Researcher: A glutamine stands beside an aspartate in a loop of our target, a bacterial DUF3828 domain-containing protein. The binder is an antibody Fv, numbered sequentially along each chain.

Target sequence: MQTPESVVKDLYKHHDQDQSPFFQTRSRASVDTYFVRKLADLIWKDVVSHQDEVGAIGADPLYNAQDTDIKNRSFGKAAIQNGLATVTVSFENFGEKQKVQFLLRQEKERWKIENIKYADGSSLMGWLTAN

Starting antibody: VH: EVQLVESGGGLIQPGGSLRLSCAASGLTLKNFSMHWVRQAPGKGLEWVSVLLLLGKTGYADSVKGRFTISRNNSKNTLYLQMNSLRAEDTAIYYCARTLFGAFASWGQGTLVTVSS VL: DIQMTQSPSSVSASVGDRVTITCRASQGISTYLAWYQQKPGKAPQLLIYAASKLQSGVPPRFSGSGSGTDFTLTITSLQPEDFASYYCQQNYSKIGTTFGGGTKVEIK

Predicted complex (target, then binder):
């Protein structure tokens, strides 16, 4: 029923309404909706360790930015190899082209995000596991 | 044109409270990480506080527990609530917004003097 | 916390001189460094971001270089309006961003 693309699209839809798990959520279930267990555990640990204060997620993880003026956002078709789906989201931020790469795997027959990779070589998993 | 205008500074006794405001025009505050930076008379710049895009906050150790940063999106205004003020909090307080992590826009500053 | 050591604390120079200001970070900060100019009684203004990129409207006599721990701001031909204080700032940390101690450029 769901596709890798639909998971990513849904996450952005809620995020742009300030309703994604990244907006000071107190719900583990909200995190589990989108992320595989390993990543969800790390996100939740960051949330419970820091409450309303900044933690390991110090920028918007869907736009890799501390400031946004988003235009021309589009979602690529999933590329699936060895059970790993890759979905690329493209947009302009302050007129500069950006890409964010979502890696997804199935968990109990549902696609969930395993990592978010950025053009500068960093990733959400990397942010959460650094120091 | 981006403009940031601070207000609410003044003379206050130690232990008192003030709330600083930073009214913004030419930008939507919620789209930027917003900061307070202060400068004591004759001294350098000191970072005070941040309000990040996702609503998370951070504070310098010297002000943690005493200062609270916040925003009213409908008024496009940033605030700094300052409690338990000390003489060492005497400074000009600037609000600043980031662009690519650097402070691209600054207000003119508002003076806070904490003196007996 | 990342400490920024800025030098010199002051420099006396004449119009036309080349002025070099340095910052050293206590740990690697990649290119997450900015430079600011501040004139007396005024707010700071951004000169350089990402270590080497000129902010819009900044004259080309200003340049920034460096990465990692060592950074330089250069003014290649000092003008009367350049007599001011200069600060570096690391923005590698989202909280605890820190400034160098400042450099006052004075007329000789």
């Amino acid at each position: 029923m769901q596709t890798p693309e639909s998971v990513v699209k849904d996450l952005y839809k809620h995020h742009d309404q300030d309703q994604s798990p990244f907006f000071q959520t107190r719900s583990r279930a909200s995190v589990d909706t989108y992320f595989v267990r390993k990543l969800a555990d790390l996100i939740w640990k960051d949330v419970v360790s820091h409450q309303d204060e900044v933690g390991a997620i110090g920028a918007d993880p869907l736009y890799n930015a501390q400031d946004t003026d988003i235009k021309n956002r589009s979602f690529g078709k999933a590329a699936i190899q060895n059970g790993l789906a890759t979905v690329t989201v493209s947009f302009e931020n302050f007129g500069e082209k950006q890409k964010v790469q979502f890696l997804l795997r199935q968990e109990k027959e549902r696609w969930k995000i395993e990592n978010i990779k950025y053009a500068d070589g960093s990733s959400l998993m990397g942010w959460l596991t650094a120091n | 044109e981006v403009q940031l205008v601070e207000s609410g500074g003044g003379l206050i006794q130690p232990g008192g409270s003030l709330r600083l405001s930073c009214a913004a025009s030419g930008l939507t505050l919620k789209n930027f990480s917003m900061h307070w930076v202060r400068q004591a008379p004759g001294k350098g710049l000191e970072w005070v506080s941040v309000l990040l895009l996702l609503g998370k906050t951070g504070y310098a150790d010297s002000v943690k527990g005493r200062f609270t940063i916040s925003r009213n999106n409908s008024k496009n205004t940033l605030y700094l609530q300052m409690n338990s003020l000390r003489a060492e909090d005497t400074a000009i307080y600037y609000c600043a917004r980031t662009l690519f992590g650097a402070f691209a826009s600054w207000g003119q500053g508002t003076l806070v003097t904490v003196s007996s | 916390d990342i400490q920024m050591t800025q030098s010199p604390s002051s420099v006396s120079a004449s119009v036309g001189d080349r002025v070099t200001i340095t910052c050293r970070a206590s740990q690697g900060i990649s290119t997450y460094l900015a430079w600011y100019q501040q004139k007396p009684g005024k707010a700071p203004q951004l000169l350089i971001y990402a270590a080497s990129k000129l902010q819009s409207g900044v004259p080309p006599r200003f340049s920034g270089s460096g990465s990692g721990t060592d950074f330089t701001l250069t003014i290649t031909s000092l003008q009367p309006e350049d007599f001011a204080s200069y600060y570096c700032q690391q923005n590698y940390s989202k909280i605890g961003t820190t400034f160098g101690g400042g450099t006052k450029v004075e007329i000789k």

How do they meet?

Modeller: Every structure and binding outcome here comes from a prediction model, not from measurement. Heavy-chain CDR-H1 lies against that glutamine, target Gln66, and its neighbours Asp67 and Thr68. CDR-H2 reaches target Phe22, Phe23 and the loop around Val54.

Researcher: The first round swaps heavy-chain serine 33 to arginine, in CDR-H1. What happens?

Modeller: Computed binding goes up. Serine hydrogen-bonds to the backbone of target Gln66. Arginine lies along Gln66, hydrogen-bonds to it and to Asp67, and forms a salt bridge with Asp67. Its reach and charge seem to suit this acidic loop. This becomes the parent sequence, against which the next swap is judged.

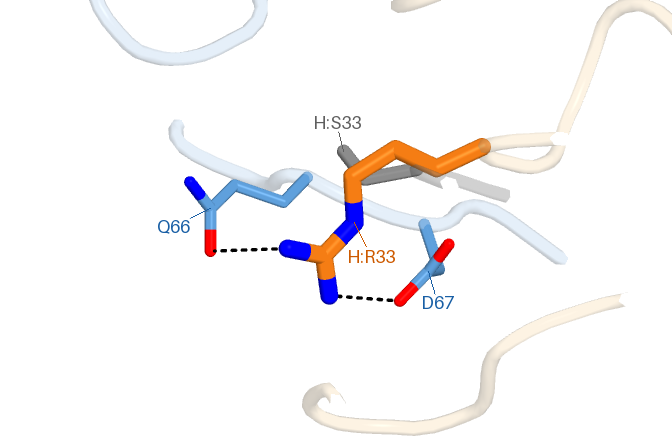
Heavy-chain serine 33 to arginine beside target Gln66 and Asp67, with the old side chain gray, the new orange and the target blue. These views use one predicted model apiece and draw its polar contacts as dashes; the description keeps to bonds found in a majority of the models.

Researcher: And heavy-chain arginine 33 to asparagine?

Modeller: It comes out behind in the prediction. Asparagine only grazes target Gln66 and loses the bonds to Asp67, so polarity alone appears insufficient. Arginine stays.

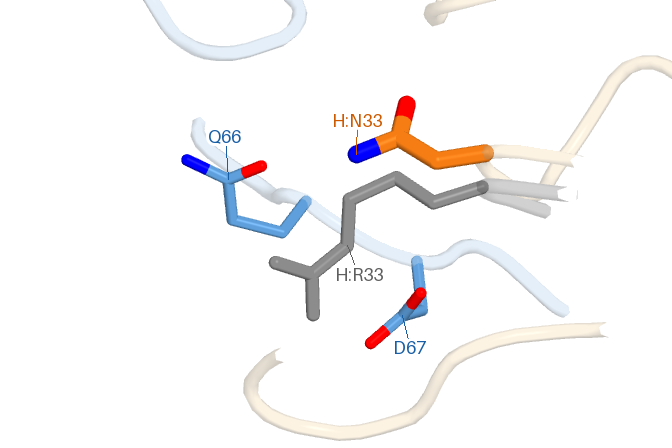
Heavy-chain arginine 33 to asparagine, with target Gln66 and Asp67.

Researcher: What about heavy-chain arginine 33 to alanine?

Modeller: That is expected to hurt. Its backbone still hydrogen-bonds to target Asp67, but a methyl group replaces neither the salt bridge nor the Gln66 contacts. The parent sequence stands.

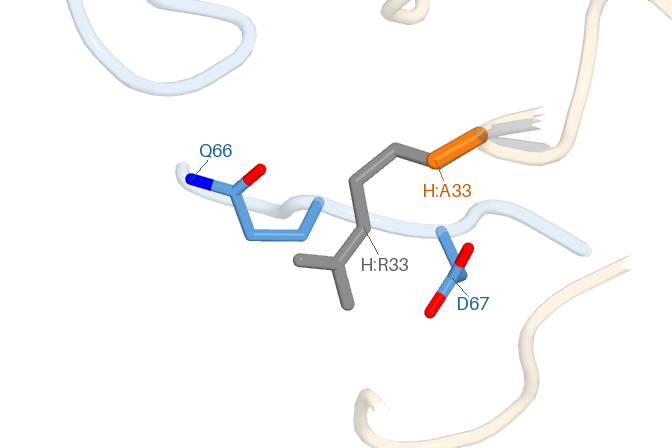
Heavy-chain arginine 33 to alanine, with target Gln66 and Asp67.

Researcher: Next come heavy-chain asparagine 31 to serine and, in CDR-H2, leucine 54 to valine.

Modeller: Predicted affinity decreases, so neither is kept. Serine retains the backbone bonds to target Thr68 but loses asparagine's side-chain contacts there. Valine still meets target Phe22 and Phe23, trading Pro61 for Asp60. Either shortening could be responsible.

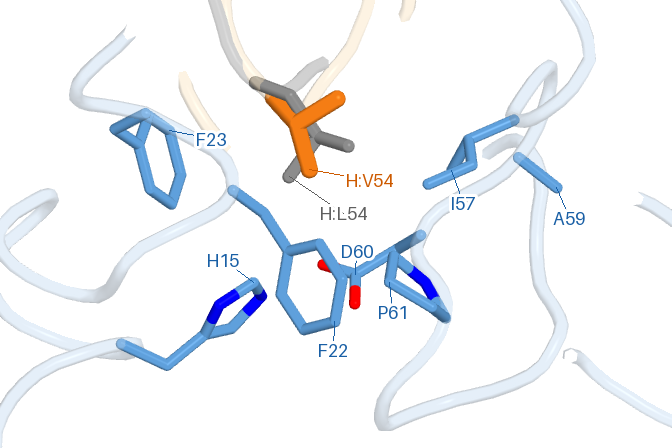
Heavy-chain leucine 54 to valine, with target Phe22, Phe23, Asp60 and Pro61 among the residues drawn.

Researcher: How about heavy-chain phenylalanine 32 to glutamate, with threonine 98 to tyrosine in CDR-H3?

Modeller: Computed binding falls sharply, and the pair is dropped. In the parent sequence, heavy-chain Phe32 rests against target Asp67 and Phe94, while heavy-chain Thr98 skims Asp67. The variant cannot be placed reliably, so its contacts are unknown. Charge repulsion from glutamate or crowding by tyrosine are only guesses.

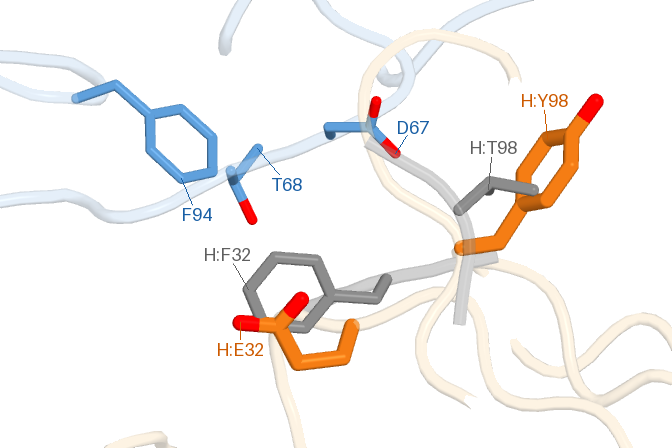
Heavy-chain phenylalanine 32 to glutamate and threonine 98 to tyrosine, with target Asp67, Thr68 and Phe94.

Researcher: And heavy-chain asparagine 31 to tryptophan, with leucine 99 to phenylalanine?

Modeller: This round comes out far behind in the prediction and is also discarded. The asparagine bonds to target Thr68 and the leucine touches target Phe94, but the variant's binding arrangement is too uncertain to read. Either larger ring might not fit.

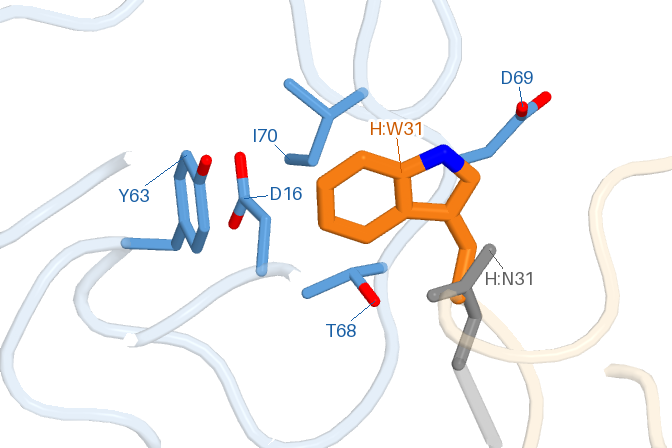
Heavy-chain asparagine 31 to tryptophan, with target Asp16, Tyr63, Thr68, Asp69 and Ile70.

Researcher: What of heavy-chain leucine 54 to isoleucine and threonine 57 to lysine, both in CDR-H2?

Modeller: Predicted affinity increases greatly, giving a new parent sequence. Isoleucine keeps target Phe22 and Phe23 and exchanges Pro61 for Ile57 and Asp60. Lysine keeps threonine's backbone pairing with target Asp52 and extends it to Val54. Better hydrophobic fit and positive charge near an acidic loop are both plausible causes, and this round cannot separate them. Heavy-chain Arg33 loses its salt bridge, so that bond seems dispensable.

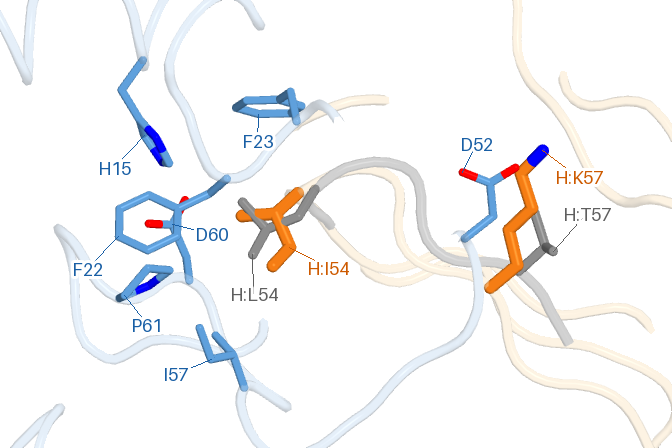
Heavy-chain leucine 54 to isoleucine and threonine 57 to lysine, with target residues including Phe22, Phe23, Asp52, Ile57 and Asp60.

Researcher: Back in CDR-H1, what does heavy-chain lysine 30 to phenylalanine do?

Modeller: It is expected to hurt. Lysine forms a salt bridge with target Asp18 and hydrogen-bonds to the backbone of Asp16. The uncharged ring can do neither and merely brushes Asp18. Lysine remains.

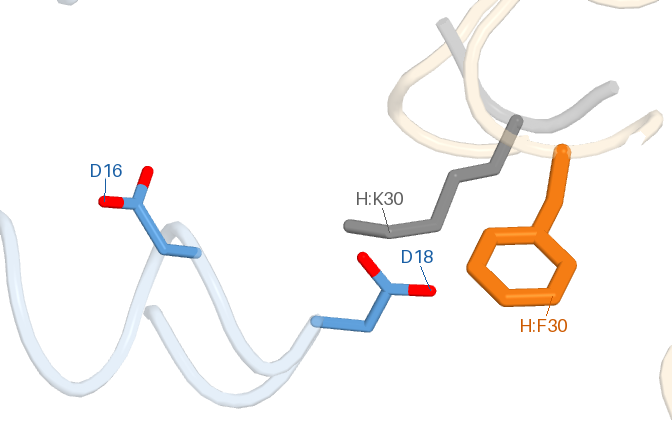
Heavy-chain lysine 30 to phenylalanine, with target Asp16 and Asp18.

Researcher: And heavy-chain isoleucine 54 to valine, alone?

Modeller: Computed binding goes down, so isoleucine is retained. Valine holds target Phe22 and Phe23 but loses Ile57 and Asp60, and the neighbouring heavy-chain leucines shed contacts too. Being a carbon shorter, it probably fills the space less well. Heavy-chain Arg33 regains its salt bridge while losing a hydrogen bond to target Gln66.

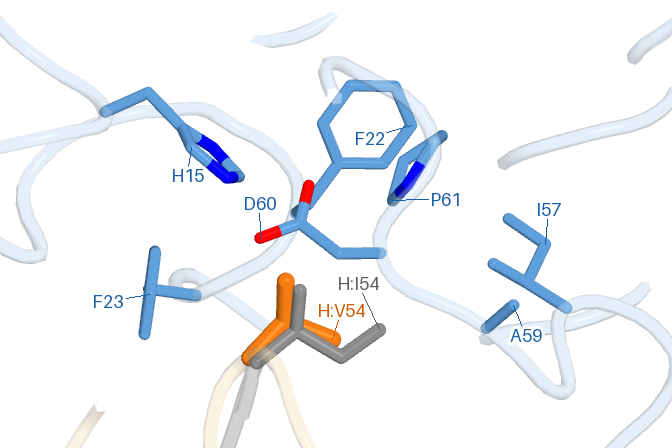
Heavy-chain isoleucine 54 to valine, with target residues including Phe22, Phe23, Ile57 and Asp60.

Researcher: What about heavy-chain arginine 33 to leucine?

Modeller: Predicted affinity decreases steeply, and the swap is rejected. Leucine still lies against target Gln66 and keeps the backbone bond to Asp67, but loses the hydrogen bond to Gln66. That alone hardly explains so large a drop. A branched, oily group may sit badly in these polar surroundings.

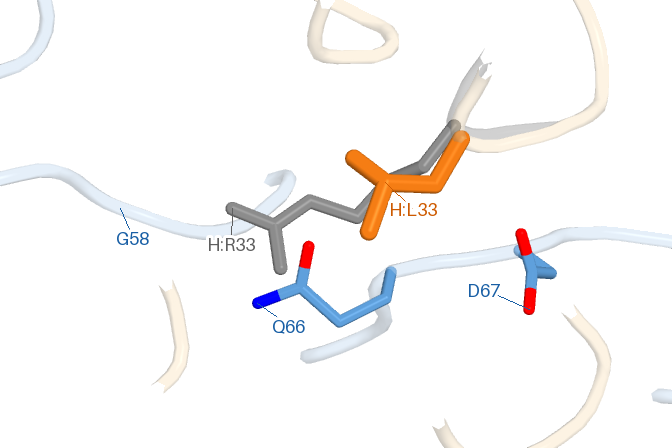
Heavy-chain arginine 33 to leucine, with target Gly58, Gln66 and Asp67.

Researcher: Then heavy-chain leucine 53 to serine, in CDR-H2?

Modeller: It comes out ahead in the prediction and joins the parent sequence. Leucine presses against target Asp60, Gln66, Asp67 and Thr68, whereas serine only brushes Phe23, Asp60 and Gln66. Heavy-chain Ile54 also shifts from target Ile57 to Pro61. Less contact may be preferable because leucine was covering polar groups without bonding to them.

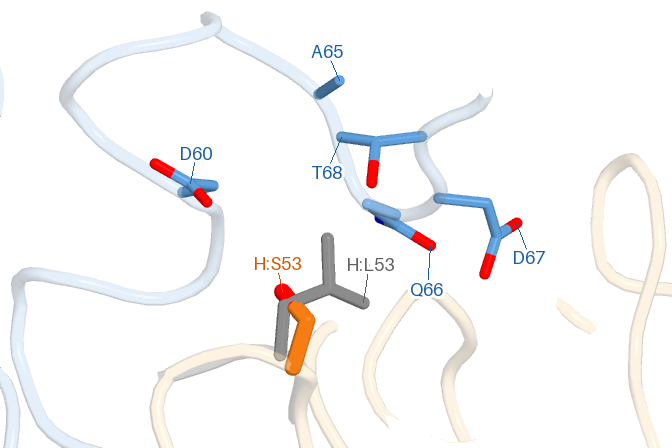
Heavy-chain leucine 53 to serine, with target Asp60, Ala65, Gln66, Asp67 and Thr68.

Researcher: And heavy-chain phenylalanine 32 to methionine, with lysine 56 to glutamine?

Modeller: Together they are expected to hurt, and neither carries forward. Methionine keeps target Asp67 but loses the ring contact with Phe94. Glutamine keeps target Val54 but gives up lysine's contacts with Asp52 and Glu53 and its hydrogen bond to the Gln51 backbone. Either loss could matter.

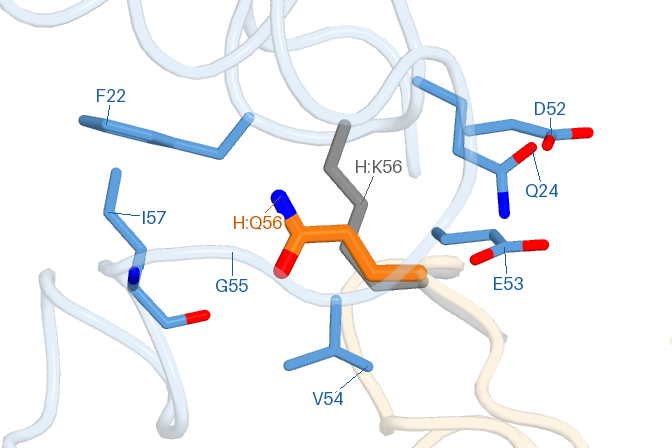
Heavy-chain lysine 56 to glutamine, with target residues including Asp52, Glu53 and Val54.

Researcher: How does heavy-chain serine 53 to threonine fare?

Modeller: Computed binding goes up, and threonine enters the parent sequence. It keeps serine's light contacts and adds one with target Asp67, while heavy-chain Arg33 loses its hydrogen bond to target Gln66. These changes don't clearly explain the gain, though the extra methyl may fill a little space while the hydroxyl keeps it polar.

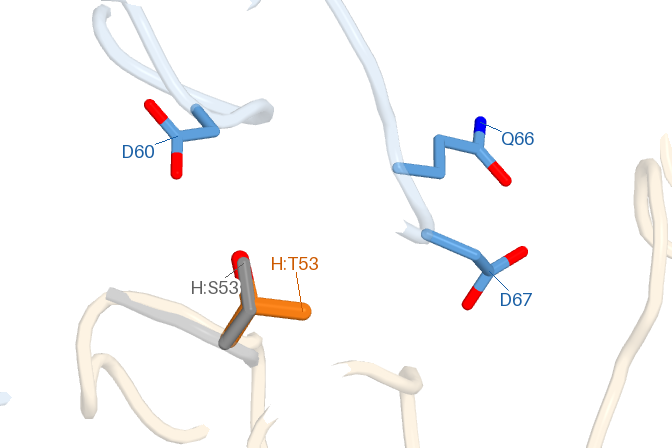
Heavy-chain serine 53 to threonine, with target Asp60, Gln66 and Asp67.

Researcher: What about heavy-chain threonine 98 to arginine, with light-chain isoleucine 95 to methionine in CDR-L3?

Modeller: The pair comes out far behind in the prediction, leaving the parent sequence unchanged. Arginine leans on target Gln66 where threonine skimmed Asp67, and methionine touches target Val54 as isoleucine did. Some contacts are even gained nearby, so the interface doesn't explain the drop, and neither swap can be singled out.

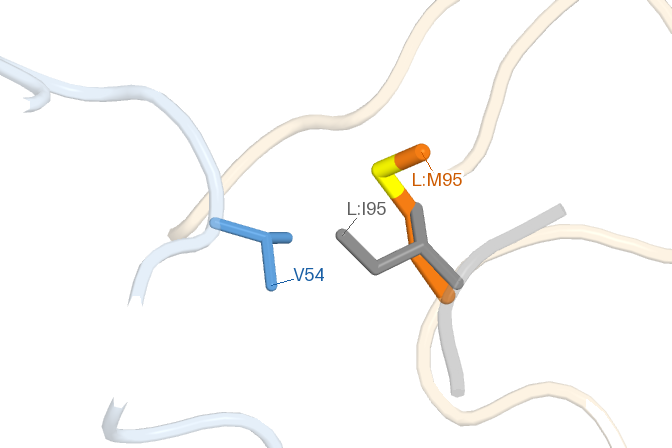
Light-chain isoleucine 95 to methionine, with target Val54.

Researcher: Which design is best overall?

Modeller: The one with heavy-chain Arg33, Thr53, Ile54 and Lys57. Its predicted affinity is far above the starting antibody's, and its interface is modelled with confidence.

Final antibody: VH: EVQLVESGGGLIQPGGSLRLSCAASGLTLKNFRMHWVRQAPGKGLEWVSVLLTIGKKGYADSVKGRFTISRNNSKNTLYLQMNSLRAEDTAIYYCARTLFGAFASWGQGTLVTVSS VL: DIQMTQSPSSVSASVGDRVTITCRASQGISTYLAWYQQKPGKAPQLLIYAASKLQSGVPPRFSGSGSGTDFTLTITSLQPEDFASYYCQQNYSKIGTTFGGGTKVEIK

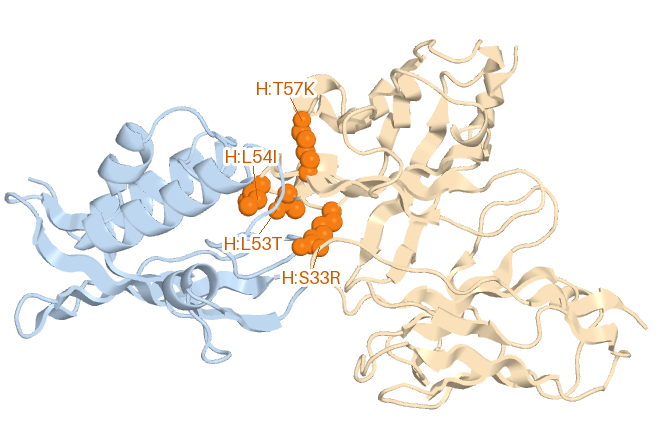
The final complex, with the target pale blue, the antibody pale orange and side chains that differ from the start as orange spheres.

Researcher: So what does this target want from a binder?

Modeller: The predictions favor positive and polar side chains along its acidic loops, with hydrophobic ones at selected spots. Heavy-chain position 33 prefers arginine, which finally lies along target Gln66 and bonds to Gly58 and Asp67. Heavy-chain Lys30 pairs with target Asp18. Heavy-chain position 53 prefers a small polar residue, threonine most of those tried, and position 54 prefers isoleucine to valine beside target Phe23 and Asp60.

Other contacts were varied only in paired swaps, so their support is weaker. Heavy-chain Lys56 and Lys57 follow the target loop from Gln51 to Val54, with Lys57 ending in a salt bridge to Asp52. Heavy-chain Asn31 bonds to target Thr68, heavy-chain Phe32 and Leu99 cover target Phe94, and light-chain Ile95 meets target Val54.

The predictions argue against hydrophobic replacements at heavy-chain positions 30, 33 and 53, and against shortening 33 or 54. They also suggest caution with bulky residues at heavy-chain 31, 98 and 99, or an acid at 32, since each paired swap containing one falls far behind.